# A nanobody against a bacterial MarR family regulator

The target was a bacterial transcriptional regulator of the MarR family.

Target sequence: MEIDKVSLLILSILQESNATRPGTGMTLREIANEVNLSADRTYALITVSRKVWAMRDMGYVTSKLKTNKADMFYISAKGKEIREVLLSEE

Starting nanobody: QVQLQESGGGLVQTGGSLRLSCKASGRYIFLFTLAWSRQAPGKQREFVASIGIIRRRTYYSGSVKGRFTVSRDNAKETVYLQMNDLKPEDSAVYYCAAARDLGIPTDLSDYSYWGRGTQVTVSS

The two are predicted to dock like this:
């Protein structure tokens, strides 16, 4: 398993926020803000961003370029599946 | 494994306040939706309040909205229920519950883990 605790939190935030399709994504800043409101400690924006990018590379998160601004990120079907598998082990 | 333990129940006068706590432990407990329910004698267990992974996503039953506040502190692994303006009809055993695959459900059947409960008695 290569998905850590903060990455699972990111996937969960995307899912609970309905960031689940191209029209409903979240920016890295929005994701980091929600992580820091929900986690057991504070994480720097770059730390959260690197996890989002890594999950995009693994196919768990997808991005769409927003006109004139930051990419928007949303959870993929593969991301939903891995999240469910890892949480069911609890 | 997920474990839930309620505390803070007791006897309180009508119009009073009480704060319930639920220690909610588990490897990924901060990724669960947490909720409060209650059951009065002779009645079905009913939904009271829930709080999502995103802490601003809260839901309340109509009978408690405006009087009760749910909150969570993930560093302490604890969910709270602040109960203000208590009424005799709020008397019940209050239960803490958790679910991993829910948005913000008011359907108690979707909750997989349950605490043992804490008694709240509101006297006239």
């Amino acid at each position: 398993m290569e998905i850590d605790k903060v990455s699972l939190l990111i996937l969960s935030i995307l899912q609970e926020s309905n960031a689940t399709r191209p029209g409903t994504g979240m920016t890295l800043r929005e994701i980091a803000n929600e992580v820091n409101l929900s986690a057991d400690r504070t994480y720097a924006l770059i730390t959260v961003s690197r996890k989002v990018w890594a999950m995009r590379d693994m196919g768990y998160v997808t991005s769409k370029l927003k006109t004139n601004k930051a990419d928007m990120f949303y959870i993929s079907a593969k991301g939903k599946e891995i999240r469910e598998v890892l949480l069911s082990e609890e | 494994q997920v474990q839930l333990q309620e505390s803070g129940g007791g006897l309180v006068q009508t119009g009073g306040s009480l704060r319930l706590s639920c220690k909610a432990s588990g490897r990924y407990i901060f990724l669960f939706t947490l909720a409060w329910s209650r059951q009065a004698p002779g009645k079905q267990r009913e939904f009271v309040a829930s709080i999502g992974i995103i802490r601003r996503r809260t839901y309340y039953s109509g009978s408690v909205k405006g009087r009760f506040t749910v909150s969570r502190d993930n560093a302490k692994e604890t969910v709270y229920l602040q109960m203000n303006d208590l009424k005799p009809e709020d008397s019940a055993v209050y239960y803490c519950a958790a679910a991993r695959d829910l948005g913000i459900p008011t359907d108690l059947s979707d909750y997989s883990y349950w605490g043992r409960g804490t008694q709240v008695t509101v006297s006239s």

All structures and binding changes here came from computation, not from experiments. Residues are numbered sequentially along each chain, without an antibody numbering scheme.

In the starting model, the binder's CDR1 laid Tyr28, Phe30 and Leu31 over a patch formed by target Lys5, Leu8, Leu9 and Leu87. CDR2 hydrogen-bonded to target Glu16, Leu37 and Ser38 and made a salt bridge to Glu34, while CDR3 met the helix bearing Arg83 and Glu84. Each mutant was built on and compared with the best design so far, called the template. Mutated positions belong to the binder, and the partners named for them belong to the target.

## CDR1 and CDR2 along the N-terminal helix

The first mutant was Phe30→Tyr/Arg57→His. Phe30 had rested on Lys5 and Leu9, and Arg57 had hydrogen-bonded to the Glu16 backbone. The pair was predicted to be favorable for binding and became the template. Tyr30 kept both contacts and added a hydrogen bond to the Lys5 backbone, while His57 bonded to Glu16. Either could have supplied the gain.

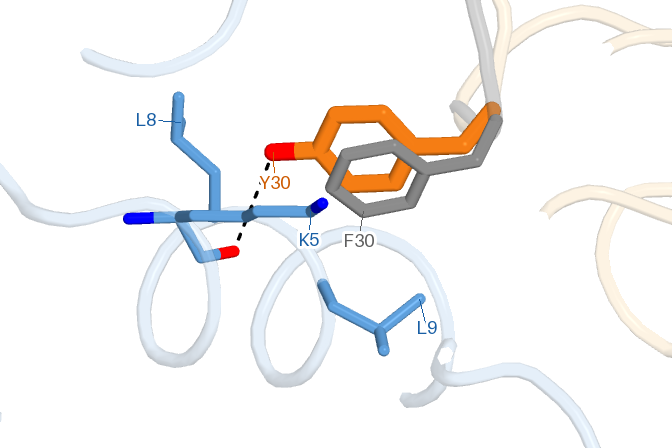
Phe30→Tyr beside target Lys5, Leu8 and Leu9, with the old side chain gray, the new one orange and target residues blue. Here and below, any dashes link polar atoms that lie close in one sampled model; the description keeps to bonds found in a majority of the models.

Tyr28→Trp enlarged a ring that lay against Leu8 and Leu87. With it installed, the binder was expected to prove inferior, and the template stayed. Trp28 touched Lys5 and Leu8 but no longer Leu87, suggesting that the larger ring sat less well in these surroundings.

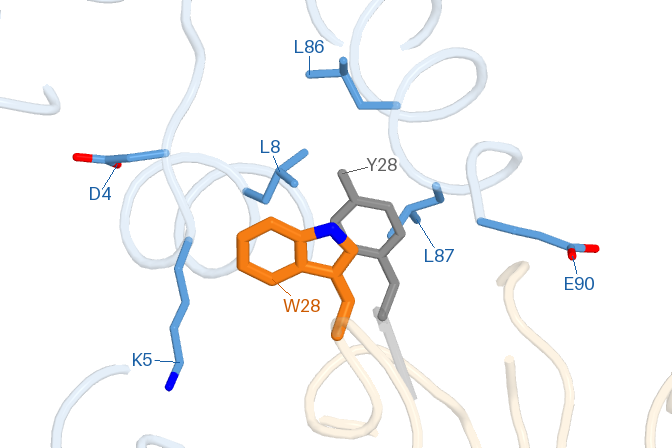
Tyr28→Trp with target Asp4, Lys5, Leu8, Leu86, Leu87 and Glu90.

Phe32→Arg changed a CDR1 residue with no consistent target contact in this template. Here the mutation sharply lowered predicted binding and was dropped. The complex could not be modelled with confidence, so contacts offered no explanation. The ring may have supported the loop's shape.

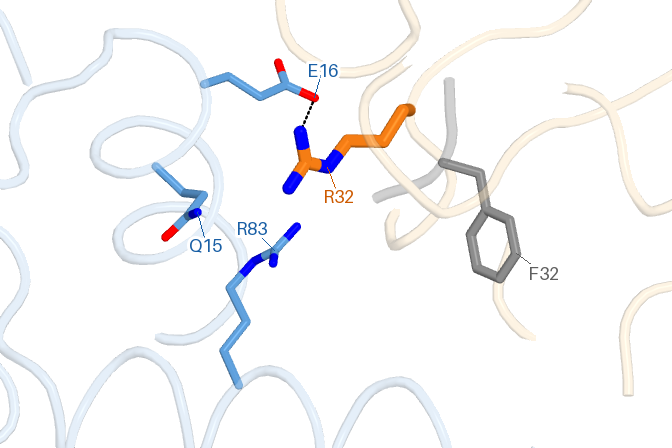
Phe32→Arg with target Gln15, Glu16 and Arg83.

In Leu31→Gly/Ile53→Leu, the original Leu31 had covered Leu8, Leu9 and Leu87, and Ile53 had touched Glu16 and bonded through its backbone to Glu16 and Ser38. The pair was computed to be unfavorable for binding and was not kept. Gly31 made only a backbone bond to Arg83. Leu53 reached Leu9, Ser12 and Ile13 but lost the Ser38 bond. Uncovering the leucine patch was a plausible cost, though neither mutation was tested alone.

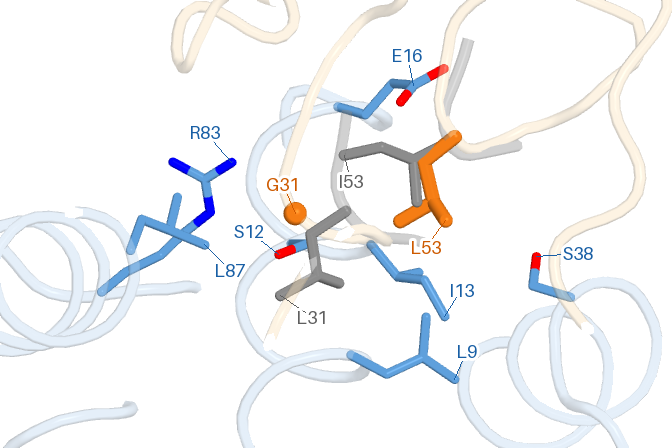
Leu31→Gly/Ile53→Leu with target Leu9, Ser12, Ile13, Glu16, Ser38, Arg83 and Leu87.

## CDR3 at Glu84 and CDR2 at Glu16

Asp101→Arg reversed a CDR3 charge that formed a salt bridge with Arg83 but sat close to Glu84. With Arg101 installed, the model indicated a superior binder, which became the template. The arginine only grazed Glu84, while binder Leu31 and Leu102 gained contacts with Arg83. Relief of the repulsion between acids, or better seating of these neighbors, probably outweighed the lost bridge.

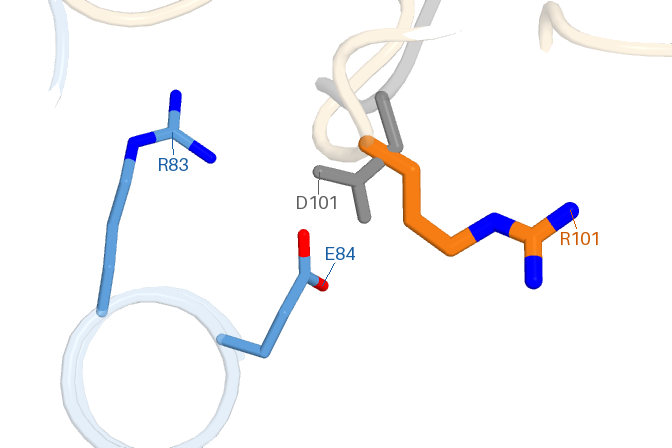
Asp101→Arg with target Arg83 and Glu84.

Ile53→Val/His57→Tyr altered two residues that hydrogen-bonded to Glu16, with Ile53 also touching Ser12. Here the pair lowered predicted binding and was set aside. Val53 bonded to Ser38 instead, and Tyr57 found no stable partner. Binder Ile54 also lost its bond to Glu16, so CDR2 seemed to have loosened its hold on that residue.

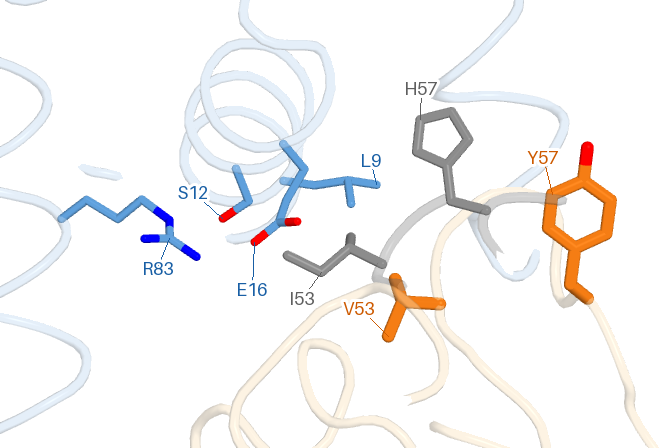
Ile53→Val/His57→Tyr with target Leu9, Ser12, Glu16 and Arg83.

## CDR1 around Lys5, Leu8 and Leu9

Next came Tyr28→Trp/Leu31→Asn. Tyr28 had contacted Leu8, Leu87 and Glu90, and Leu31 had lain on Leu8, Leu9 and Leu87. The combination was predicted to be favorable for binding and became the template. Trp28 retained those partners and added Asp4, Lys5 and Leu86. Asn31 still touched Leu8 and Leu87 while hydrogen-bonding to Ser12 and the Leu9 backbone. Because tryptophan alone had fared worse, the gain probably depended on Asn31, although the template had also acquired Arg101 in between.

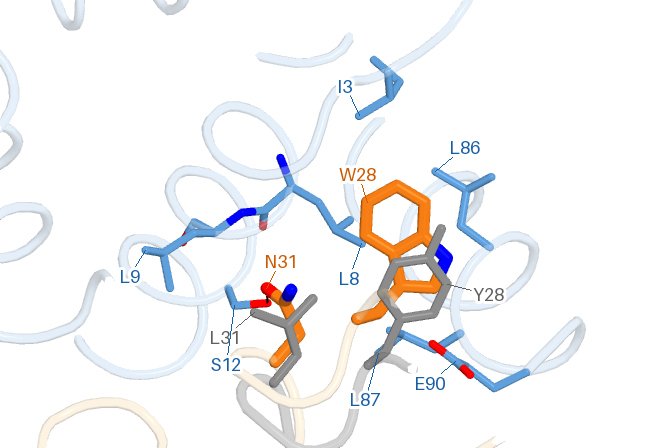
Tyr28→Trp/Leu31→Asn with target Ile3, Leu8, Leu9, Ser12, Leu86, Leu87 and Glu90.

Tyr30→Ile replaced a ring that now touched Lys5 and hydrogen-bonded to Asp40. With Ile30 installed, the binder was expected to prove superior, and it was carried forward. Isoleucine gave up Asp40 and nestled against Lys5 and Leu9. Nonpolar contact with Leu9 was apparently worth more than that hydrogen bond.

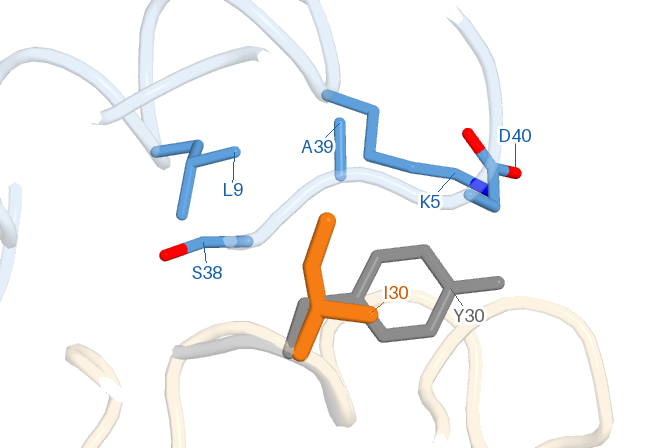
Tyr30→Ile with target Lys5, Leu9, Ser38, Ala39 and Asp40.

Ile30→Asp/Phe32→Ser put polar groups where Ile30 met Lys5 and Leu9 and where Phe32 now met Leu87 and Glu90. Here the pair greatly lowered computed binding, and the template stayed. Asp30 formed a salt bridge with Lys5 but left Leu9, and Ser32 made no lasting contact. The new charge pair evidently could not make up for the lost hydrophobic surface.

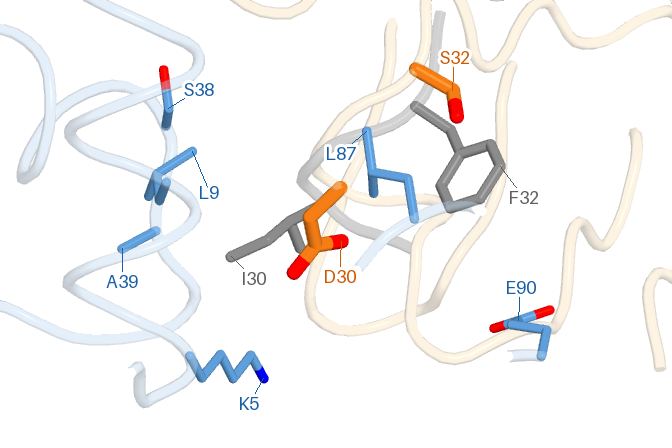
Ile30→Asp/Phe32→Ser with target Lys5, Leu9, Ser38, Ala39, Leu87 and Glu90.

In Asn31→Gln/Arg55→Tyr, the original Asn31 had hydrogen-bonded to Leu9, Ser12 and Arg83, and Arg55 of CDR2 to the Leu37 backbone. The pair was predicted to be strongly unfavorable for binding and was dropped. Gln31 kept the Leu9 and Ser12 bonds but lost the one to Arg83, and Tyr55 merely leaned on Leu37. The longer amide may have displaced CDR1, but the lost Leu37 bond could equally have mattered.

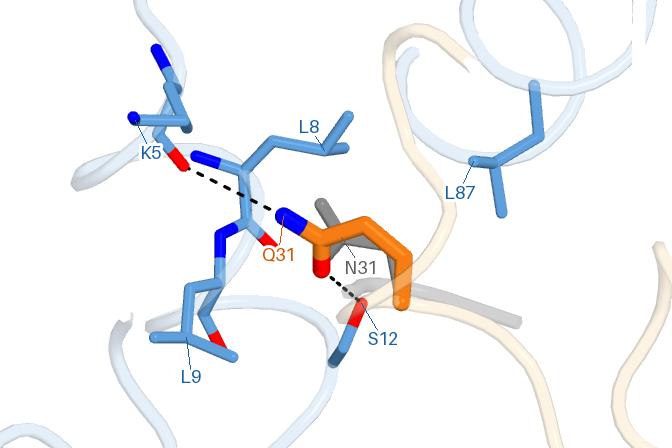
Asn31→Gln with target Lys5, Leu8, Leu9, Ser12 and Leu87.

## Position 54 and the edge of CDR1

Ile54→Val shortened a CDR2 residue that touched Glu16 and bonded to it through the backbone. With Val54 installed, the model pointed to an inferior binder, so isoleucine stayed. Both interactions survived, leaving the decline unexplained by the contacts.

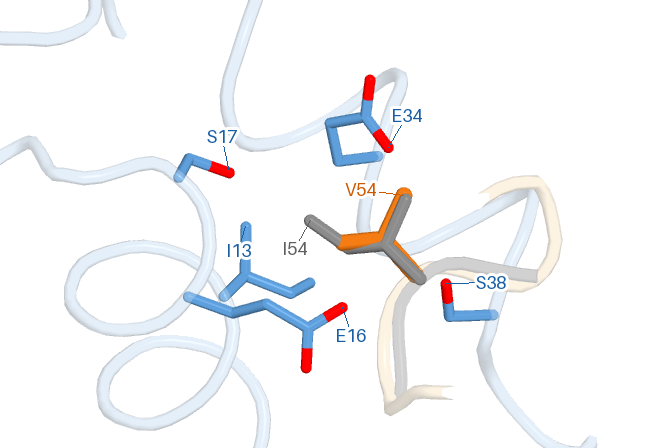
Ile54→Val with target Ile13, Glu16, Ser17, Glu34 and Ser38.

Gly26→Thr added a side chain where CDR1 only brushed Glu90. Here the mutation steeply lowered predicted binding and was discarded. Thr26 found no regular partner, binder Val2 and Arg27 lost Glu90, and Trp28 lost Leu87. The loop may have needed a backbone shape that glycine adopts easily and threonine does not.

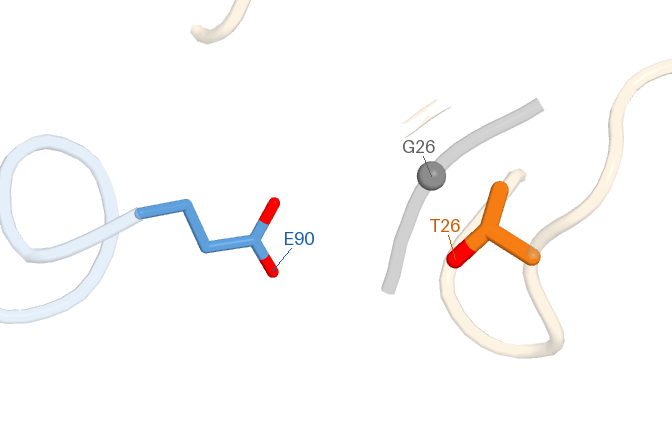
Gly26→Thr near target Glu90.

Ile54→Thr introduced a hydroxyl at the position lying against Glu16. It was computed to be unfavorable for binding and was not kept. Thr54 added a hydrogen bond to Glu16 in place of the nonpolar contact. Taken with the valine result, this suggested that the site preferred isoleucine's greater hydrophobic bulk.

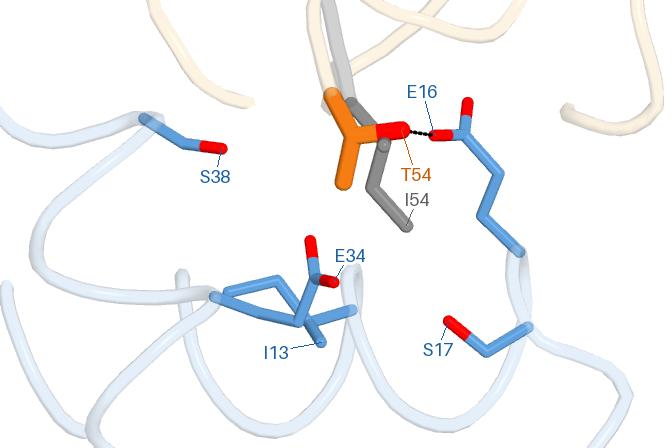
Ile54→Thr with target Ile13, Glu16, Ser17, Glu34 and Ser38.

## The loops between the target's terminal helices

In Gly52→Thr/Arg100→Gln, the original Gly52 had made only faint contact with Glu16. Arg100 had formed a salt bridge with Glu84, bonded through its backbone to Arg83 and touched Leu87 and Ser88. With the pair installed, the binder was expected to prove far inferior, and the template stayed. Thr52 bonded to Glu16, but binder Ile53 lost its own bond there, and Gln100 retained only Leu87. Crowding in CDR2 and the lost salt bridge were both plausible causes.

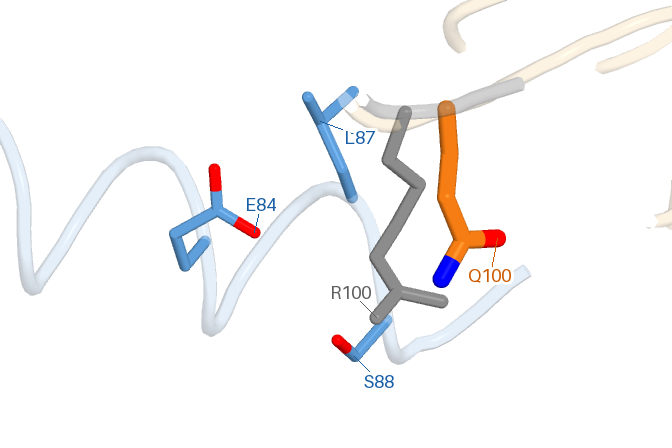
Arg100→Gln with target Glu84, Leu87 and Ser88.

Leu102→Thr/Ile104→Leu changed two CDR3 residues. Leu102 had touched Gln15, Glu16 and Arg83, whereas Ile104 had no persistent partner. Here the pair raised predicted binding and became the template. Thr102 kept Gln15 and Glu16, Leu104 stayed clear of the target, and binder Arg100 gained contact with Glu84. CDR3 may have settled better, though the contacts did not show which mutation was responsible.

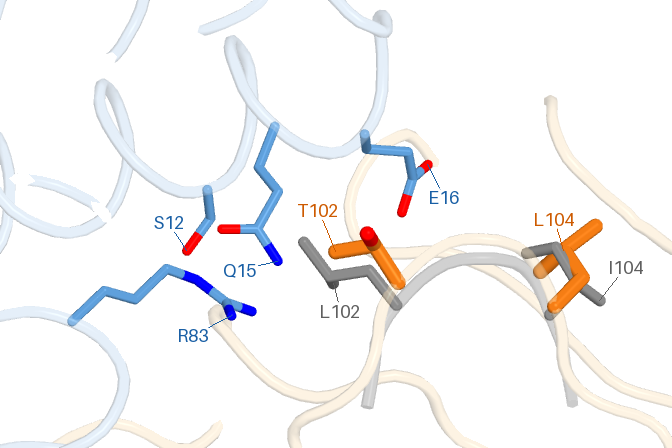
Leu102→Thr/Ile104→Leu with target Ser12, Gln15, Glu16 and Arg83.

Thr102→Val exchanged a hydroxyl for a methyl group beside Gln15 and Glu16. It was predicted to be about neutral for binding, so threonine remained. Valine made the same contacts, implying that the hydroxyl contributed little.

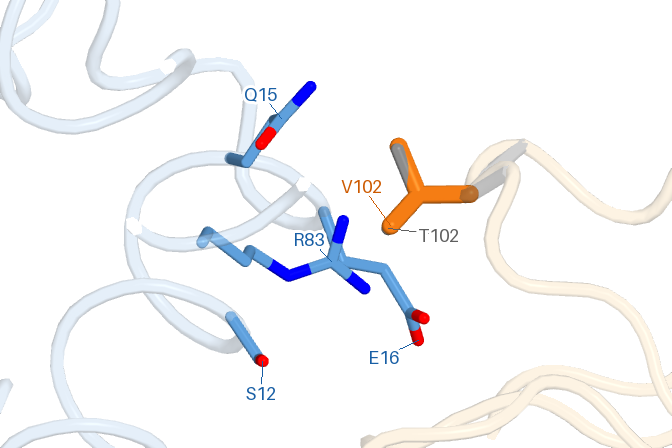
Thr102→Val with target Ser12, Gln15, Glu16 and Arg83.

Asn31→Phe placed a ring at the CDR1 position whose amide bonded to Ser12 and the Leu9 backbone. With Phe31 installed, the model indicated a far inferior binder, which was dropped. The ring touched Lys5, Leu8, Leu9 and Leu87 but lost both amide bonds, and binder Val2 and Arg27 let go of Glu90. A compact polar residue seemed to fit this pocket better than a bulky one.

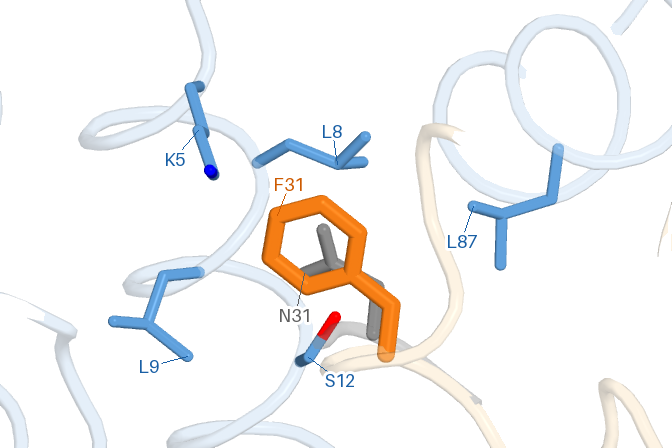
Asn31→Phe with target Lys5, Leu8, Leu9, Ser12 and Leu87.

Gly52→Glu put an acid at the CDR2 position that skimmed Glu16. Here the mutation drastically lowered predicted binding and was not kept. No reliable arrangement of the complex emerged. Repulsion from Glu16 was possible, while lack of room would also fit the earlier Thr52 double mutant.

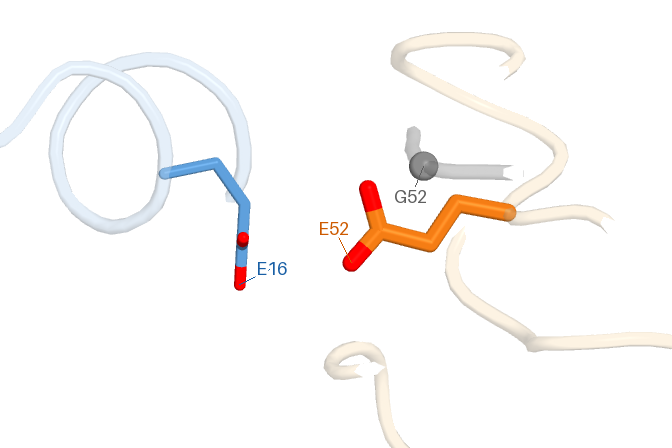
Gly52→Glu near target Glu16.

## What the target wants from a binder

The best design carried Tyr28→Trp/Phe30→Ile/Leu31→Asn/Arg57→His/Asp101→Arg/Leu102→Thr/Ile104→Leu. Its interface was modelled with confidence, and it was predicted to bind far better than the starting nanobody.

Final sequence: QVQLQESGGGLVQTGGSLRLSCKASGRWIINFTLAWSRQAPGKQREFVASIGIIRRHTYYSGSVKGRFTVSRDNAKETVYLQMNDLKPEDSAVYYCAAARRTGLPTDLSDYSYWGRGTQVTVSS

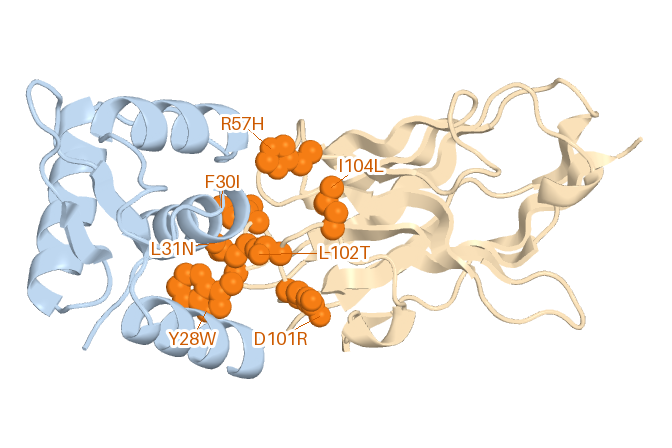
The whole final complex, with the target pale blue, the binder pale orange and side chains that differ from the start as orange spheres.

In CDR1, the predictions favored hydrophobic cover over target Lys5, Leu8, Leu9 and Leu87, supplied by binder Trp28, Ile30 and Phe32. Among these sat the small amide of Asn31, bonding to target Ser12 and the Leu9 backbone. Tryptophan at 28 was favored only in its company.

In CDR2, the preferred arrangement held target Glu16 with binder Ile53, Ile54 and His57, while Arg55 bonded to the Leu37 backbone and Arg56 paired with Glu34. In CDR3, the predictions favored arginines at 100 and 101 near target Glu84, and accepted either threonine or valine at 102.

They argued against replacing binder Gly26, Gly52 or Phe32, shortening Ile54, putting a bulky ring at 31, or placing an acid at 101. They also cautioned against trading hydrophobic contact for a single hydrogen bond or salt bridge, since several mutants gained such a bond and still lost predicted binding.